# Reading a minibinder's interface with a pilus assembly protein

The starting design is an 89-residue minibinder that lays two helices and the loop between them against a bacterial pilus assembly protein.

Target sequence: MLGKIIYWKNLKNMIRIDTNYIIRYLVNDDIKMADIAEEVLTTKRVFISNEILAEVVYVLQGVYEISKEDISNQLLELISFENISVSNYKIVNKALKIFKTKNLDFVDCLLCSYSNQDEILTFDKKLNKCISNNQV

Starting binder: SAKGYKKGTKPYRMYKLRIYKKWVRNIKIRLKRLAADPEVPKRSELLKMQFAVLQAIKDQLIKMGDPSFNDFIEEISGLMKQIEELLAQ

Here is the predicted structure of the unmutated complex.
Amino acid sequence: MLGKIIYWKNLKNMIRIDTNYIIRYLVNDDIKMADIAEEVLTTKRVFISNEILAEVVYVLQGVYEISKEDISNQLLELISFENISVSNYKIVNKALKIFKTKNLDFVDCLLCSYSNQDEILTFDKKLNKCISNNQV
Amino acid sequence: SAKGYKKGTKPYRMYKLRIYKKWVRNIKIRLKRLAADPEVPKRSELLKMQFAVLQAIKDQLIKMGDPSFNDFIEEISGLMKQIEELLAQ
């Protein structure tokens, strides 16, 4: 009985957040929402999906005009938090490093990162070049 | 734009300036807390994030090319230097 209670509580400790929690936390353009988001992102067990990361990248780049270098550095720091989980840390970490230096959007960087374990089919020349370099 | 101002006009630039001033005010509040309390969780990461945001705001203001923004641009540069000093501690 006690083991079921502990197991059930562990399942309820994982939180998912939408893109705006990450945006408010990072840019701090709304002080109240930024403070709420900061508390959650620094103290709670949070899972951030690839879909949310991609939307964060899109918004930071397109709406806030933050450079690819700064976006990559900020998100690499965020996913390094001990309380933050992503779908595959090694893949996401590599995708952010590729995004920092290559002329690819973030979703293509994720695909390129998977190329050492999966066959990636694409018509995009830049992505094919990334894949070719990655498989050495 | 949100207020119907056309990009490139003086009213548009002044509207953006108002938004950026409110945003920088929020950043100054966060920086005051981070300066005062070295135990804030992820303090260095937050400082680095605010530096990147201030750089982006500064770049946008410079791109607009309005000399009346120069004092505010200097203020932003001062905040960025303050962040560098905090990170060096």

Every structure here is predicted, and every binding outcome is inferred from those predictions rather than measured.

On the binder's first helix, Trp23, Asn26 and Arg30 form hydrogen bonds with the target backbone between Tyr25 and Asp29, while Arg30 and Arg33 pair with target Glu38. In the loop, Lys42 rests on target Thr42 and Phe81. The binder's second helix covers target Tyr25, Leu26 and Val27 and runs past the target's acidic Glu77, Asp70 and Glu65.

Each variant is built on the baseline, the best design so far, and compared with it. Mutations always refer to the binder.

## 1. Gln55Arg

Gln55Arg is predicted to boost binding. The glutamine, on the second helix, has no steady partner, whereas arginine forms a salt bridge with target Asp70. Its longer reach and positive charge probably suit this acidic site. Arg55 enters the baseline.

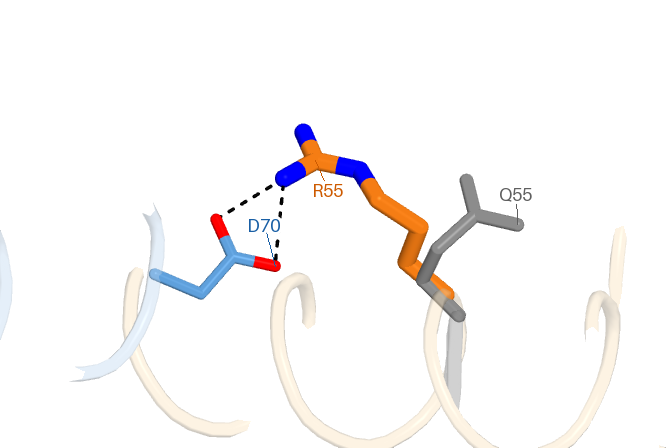
Gln55Arg beside target Asp70, with the old side chain in gray, the new one in orange and target residues in blue. Here and below, any dashes link polar atoms that lie close in one sampled model; a bond that most other predictions lack is treated as absent in the text.

## 2. Trp23Val

With Trp23Val, predicted affinity is lower. Tryptophan lies against target Val27, Asp29 and Tyr64 and hydrogen bonds to the Val27 backbone. Valine still touches Val27 and Asp29, but it misses Tyr64 and its side chain has no hydrogen bond donor. New contacts elsewhere, including a salt bridge from binder Lys16 to target Glu65, apparently fail to compensate. Trp23 stays.

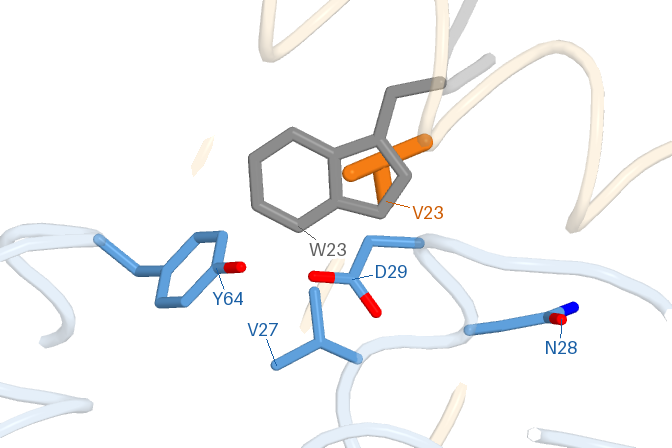
Trp23Val with target Val27, Asn28, Asp29 and Tyr64.

## 3. Arg33Asn

Arg33Asn is expected to hurt binding badly. In the baseline, this first-helix arginine forms a salt bridge with target Glu38. The variant cannot be placed reliably on the target, so its contacts are unknown. A short, neutral side chain may be a poor match for this acidic neighborhood, and the baseline keeps Arg33.

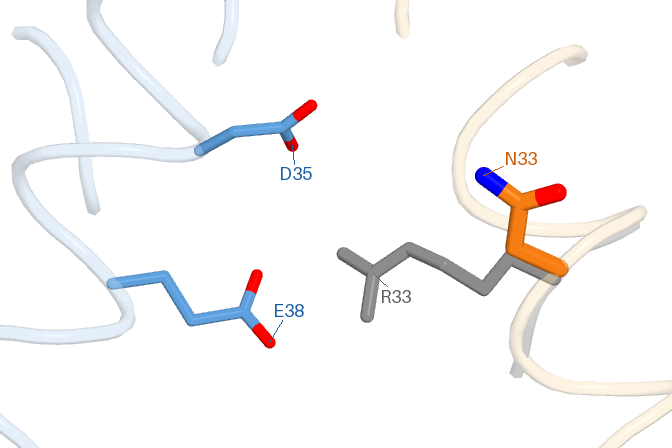
Arg33Asn near target Asp35 and Glu38.

## 4. Ile27Ala+Met49His

Predicted affinity is far lower for Ile27Ala+Met49His. Position 27, on the first helix, only grazes the target before and after. Met49, on the second, nestles against target Leu26 and Gln74, with a backbone hydrogen bond to Gln74; histidine instead touches target Tyr25 and Leu26.

The binder shifts, and its Trp23, Asn26 and Gln50 lose hydrogen bonds to the target backbone. A rigid, polar ring may fit poorly where flexible methionine sits, but the two mutations cannot be judged separately. Neither is kept.

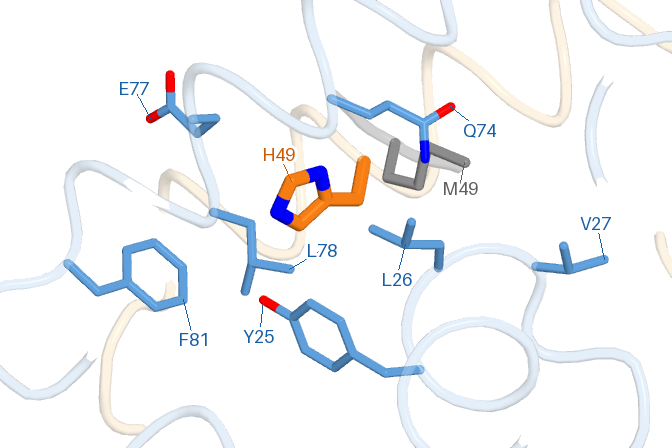
Met49His among target Tyr25, Leu26, Gln74 and their neighbors.

## 5. Glu45Trp+Arg55Asn

Glu45Trp+Arg55Asn leaves predicted affinity about the same. On the second helix, Glu45 sits close to the like charge of target Glu77. Tryptophan removes that pairing, spreads over target Tyr25, Leu26, Glu77, Leu78 and Phe81, and hydrogen bonds to Gln74.

Meanwhile, Asn55 gives up the salt bridge to target Asp70, and binder Arg30 loses its bridge to target Glu38. Gains and losses may cancel, so an unchanged result need not mean that each mutation is neutral. The baseline stands.

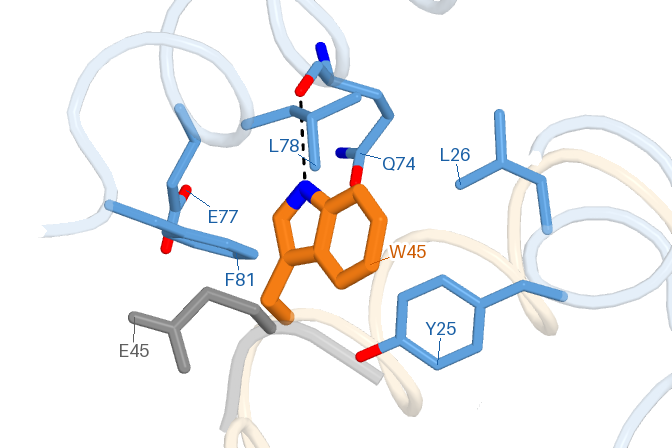
Glu45Trp with target Tyr25, Leu26, Gln74, Glu77, Leu78 and Phe81.

## 6. Arg25Lys+Lys42Arg

Arg25Lys+Lys42Arg is expected to help binding. Binder position 25, on the first helix, makes no lasting target contact with either residue. In the loop, Arg42 stays against target Thr42 and Phe81, but trades lysine's salt bridge with target Glu82 for hydrogen bonds to Asn83 and the Leu41 backbone. Binder Arg33 and Leu46 lose their contacts with target Glu38.

Arginine's broad, donor-rich tip is a plausible source of the gain, although no variant tests it alone. Both mutations are carried forward.

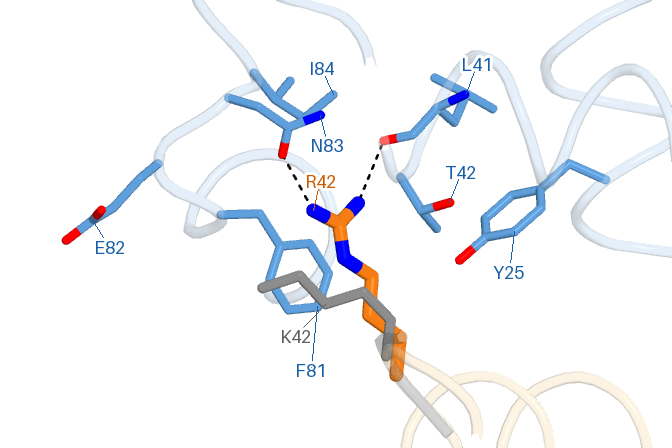
Lys42Arg near target Leu41, Thr42, Phe81, Glu82 and Asn83.

## 7. Gln50Ile

Gln50Ile is predicted to diminish binding sharply. From the second helix, glutamine hydrogen bonds to target Asn28 and the Leu26 backbone, while isoleucine merely brushes Asn28. Binder Asn26 and Arg30 also rearrange their contacts, with Arg30 releasing the backbone of target Tyr25. The amide likely supports a polar network that a branched hydrocarbon cannot. Gln50 remains.

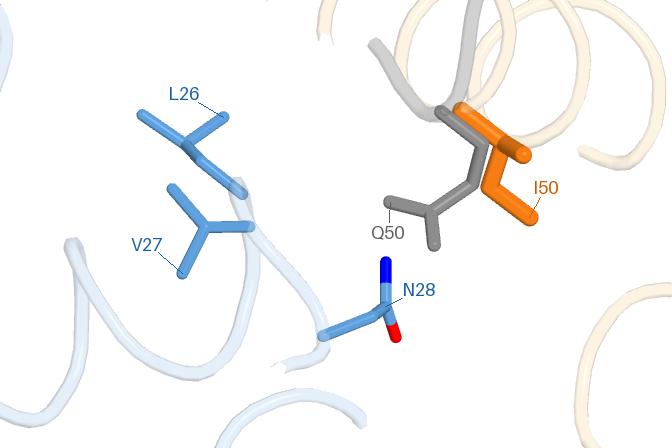
Gln50Ile facing target Leu26, Val27 and Asn28.

## 8. Asn26Trp

For Asn26Trp, predicted affinity is much lower. This first-helix asparagine fits against target Asn28 and Ile31, with a backbone hydrogen bond to Asn28 and a bond to the Asp29 backbone. With tryptophan, no dependable binding arrangement emerges. The large ring is probably too bulky for such a close approach to the target loop, and it is not adopted.

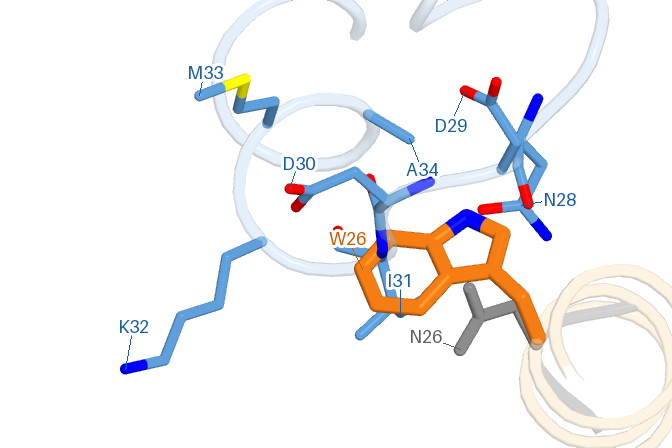
Asn26Trp laid onto the baseline's pose, beside the target stretch from Asn28 to Ala34.

## 9. Arg30Val

Arg30Val is expected to hurt binding severely. Arginine reaches from the first helix to hydrogen bond with the backbone of target Tyr25, lean on Asn28 and pair with Glu38. Valine lacks the length, donors and charge for that role, which may explain why the variant's position on the target is uncertain. The baseline retains Arg30.

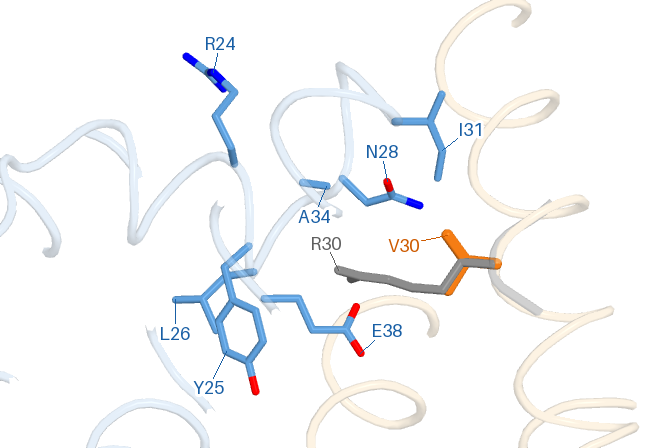
Arg30Val laid onto the baseline's pose, near target Tyr25, Asn28 and Glu38.

## 10. Gln50Ser+Gln60Lys

Together, Gln50Ser+Gln60Lys are predicted to diminish binding greatly. In the baseline, Gln50 hydrogen bonds to target Leu26 and Asn28, and Gln60, farther along the second helix, to target Glu65. The variant yields no trustworthy complex to inspect. Serine may be too short to replace Gln50, in keeping with that position's sensitivity to isoleucine, but Lys60 could also contribute. Both glutamines stay.

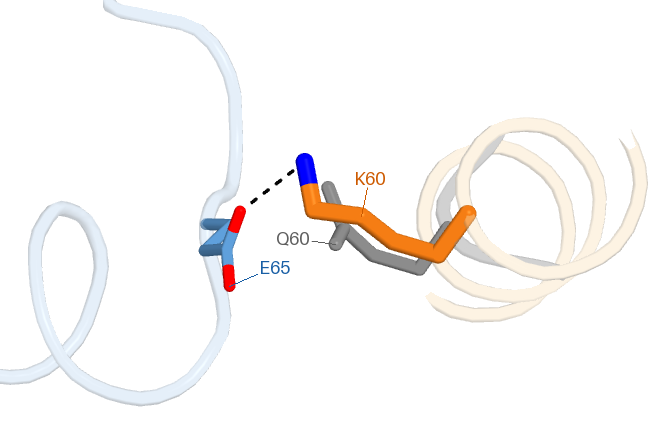
Gln60Lys next to target Glu65.

## 11. Glu45Ile

Glu45Ile makes little difference to predicted affinity. Isoleucine removes the negative charge beside target Glu77, keeps contact with Glu77 and Phe81, and adds Gln74 and Leu78. However, binder Arg30 loses its salt bridge to target Glu38, and binder Gln50 its hydrogen bond to target Asn28. Relieving the repulsion seems insufficient here, and the baseline is unchanged.

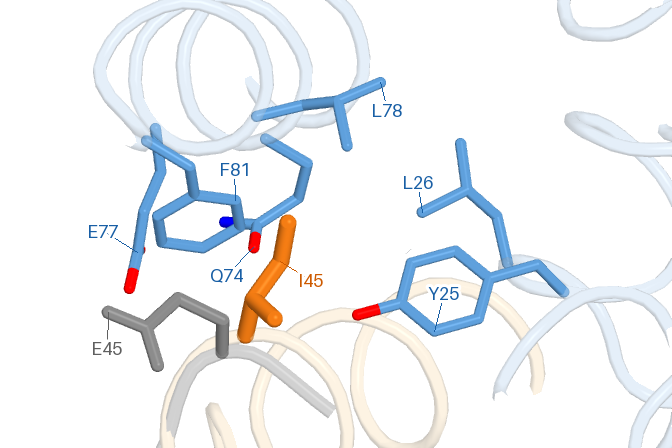
Glu45Ile with target Tyr25, Leu26, Gln74, Glu77, Leu78 and Phe81.

## 12. Asn26Tyr

With Asn26Tyr, predicted affinity is far lower. Asparagine hydrogen bonds to the target loop at Asn28 and Asp29, whereas the tyrosine variant finds no convincing placement. Taken with the tryptophan result, this suggests that the site has little room for an aromatic ring, even one able to form hydrogen bonds. Asn26 is kept.

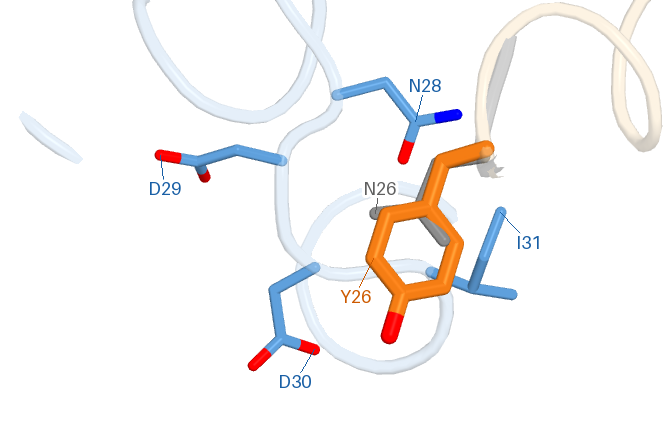
Asn26Tyr beside target Asn28, Asp29, Asp30 and Ile31.

## 13. Ile27Phe+Ala52Ile

Ile27Phe+Ala52Ile is expected neither to help nor to hurt appreciably. Phe27 settles against target Asn28, which isoleucine only skims. On the second helix, Ile52 extends alanine's contact with target Asp70 to Ile66 and Gln74. Binder Arg33 also regains its bridge to target Glu38.

In exchange, binder Trp23 and Gln50 lose their hydrogen bonds to the target backbone. The added contacts may simply offset those losses, and neither mutation is carried forward.

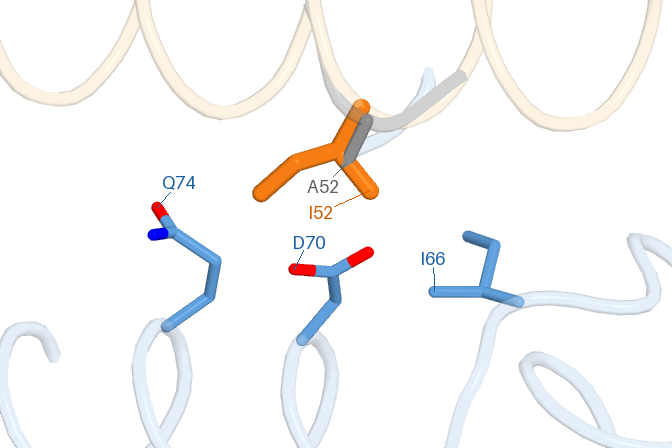
Ala52Ile among target Ile66, Asp70 and Gln74.

## 14. Glu45Phe

Predicted affinity is higher with Glu45Phe. Glutamate touches target Glu77 and Phe81; phenylalanine keeps those contacts without the like charge and also covers target Tyr25, Leu26, Gln74 and Leu78. The gain comes despite the loss of binder Gln50's hydrogen bond to target Asn28.

An aromatic ring seems to fill this largely hydrophobic patch better than isoleucine, which falls short of Tyr25 and Leu26. Tryptophan reaches them too, and any benefit in variant 5 may be masked by Arg55Asn. Phe45 joins the baseline.

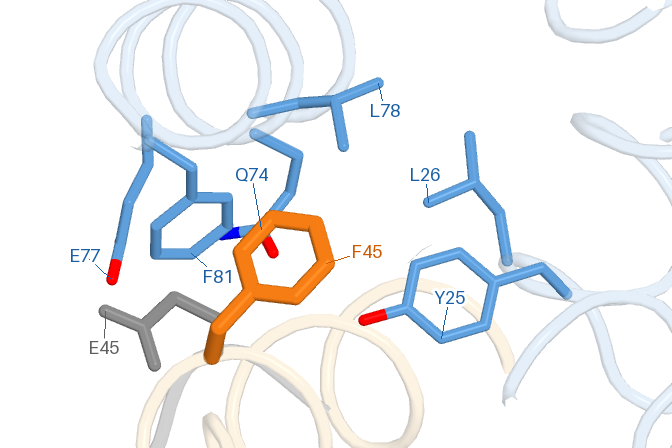
Glu45Phe with target Tyr25, Leu26, Gln74, Glu77, Leu78 and Phe81.

## 15. Val40Ile

Val40Ile is predicted to leave binding essentially unchanged. Either side chain at this loop position makes only glancing contact with target Glu38, so the extra carbon appears to find nothing useful to cover. Val40 stays.

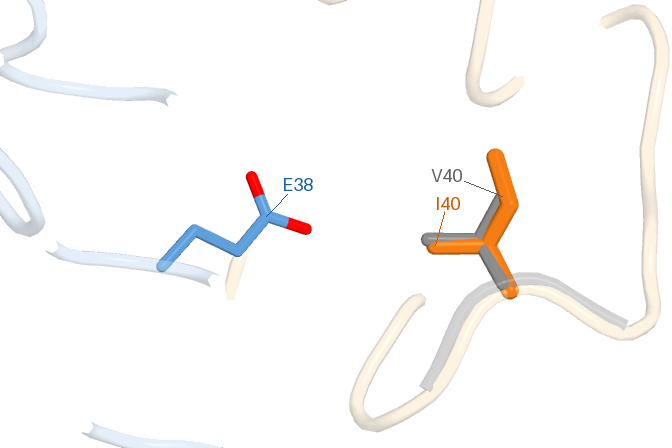
Val40Ile near target Glu38.

## 16. Lys22Arg+Arg55Lys

With Lys22Arg+Arg55Lys, predicted affinity holds roughly steady. Position 22, on the first helix, has no consistent target partner in either form, and Lys55 preserves the salt bridge with target Asp70. Positive charge at 55 therefore seems to matter more than which residue supplies it. The baseline keeps Lys22 and Arg55.

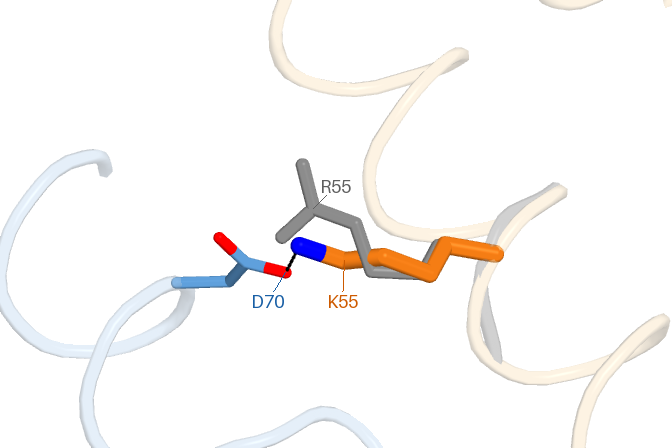
Arg55Lys beside target Asp70.

## 17. Ala52Tyr+Gln60Asn

Ala52Tyr+Gln60Asn has about the same predicted affinity as the baseline. Tyrosine adds target Gln74 to alanine's contact with Asp70. The shorter Asn60 still hydrogen bonds to target Glu65 but no longer lies snugly against it. These changes may each be minor or may cancel, and neither is adopted.

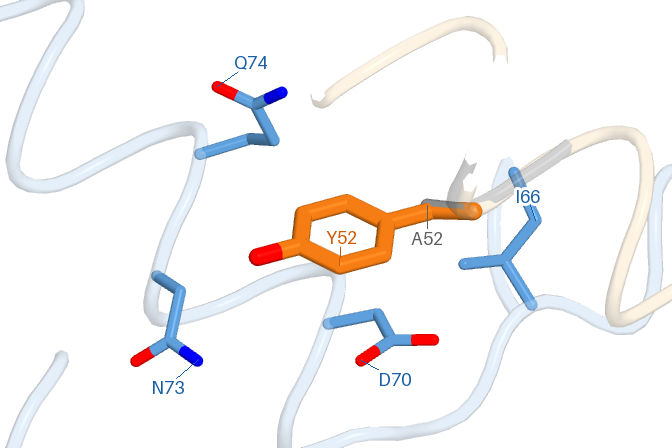
Ala52Tyr with target Ile66, Asp70, Asn73 and Gln74.

## The final design and what the target favors

The best design overall is variant 14, which differs from the start by Arg25Lys+Lys42Arg+Glu45Phe+Gln55Arg. Its predicted affinity is far higher than the starting design's, and its interface is modelled with confidence.

Final binder: SAKGYKKGTKPYRMYKLRIYKKWVKNIKIRLKRLAADPEVPRRSFLLKMQFAVLRAIKDQLIKMGDPSFNDFIEEISGLMKQIEELLAQ

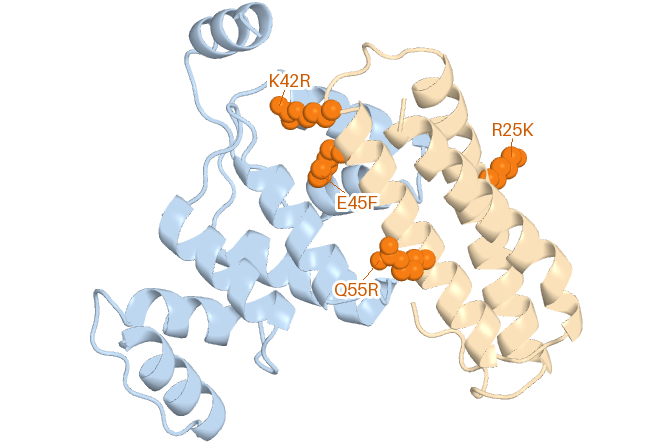
The whole final complex, with the target in pale blue, the binder in pale orange and the side chains that differ from the start as orange spheres.

The predictions favor a binder that grips the target backbone from Tyr25 to Asp29. That calls for a large ring with a hydrogen bond donor at Trp23, a compact amide at Asn26, a long cation at Arg30 and a longer amide at Gln50. They also favor Arg33, although its partner varies and is target Asp35 in the final design.

Over the target's Tyr25, Leu26, Leu78 and Phe81, the preferred residue is phenylalanine at binder position 45, with Met49 retained nearby. Position 55 favors a positive charge facing target Asp70. Arginine appears to suit loop position 42, though that evidence is shared with Arg25Lys.

The predictions argue against aromatic bulk at binder position 26, shorter side chains at 23, 30 or 33, and replacing the glutamine at 50. Extra bulk at 27, 40 or 52 brings no clear benefit in the combinations tried. They favor adding complementary charge and aromatic packing while preserving the hydrogen bonds to the target backbone.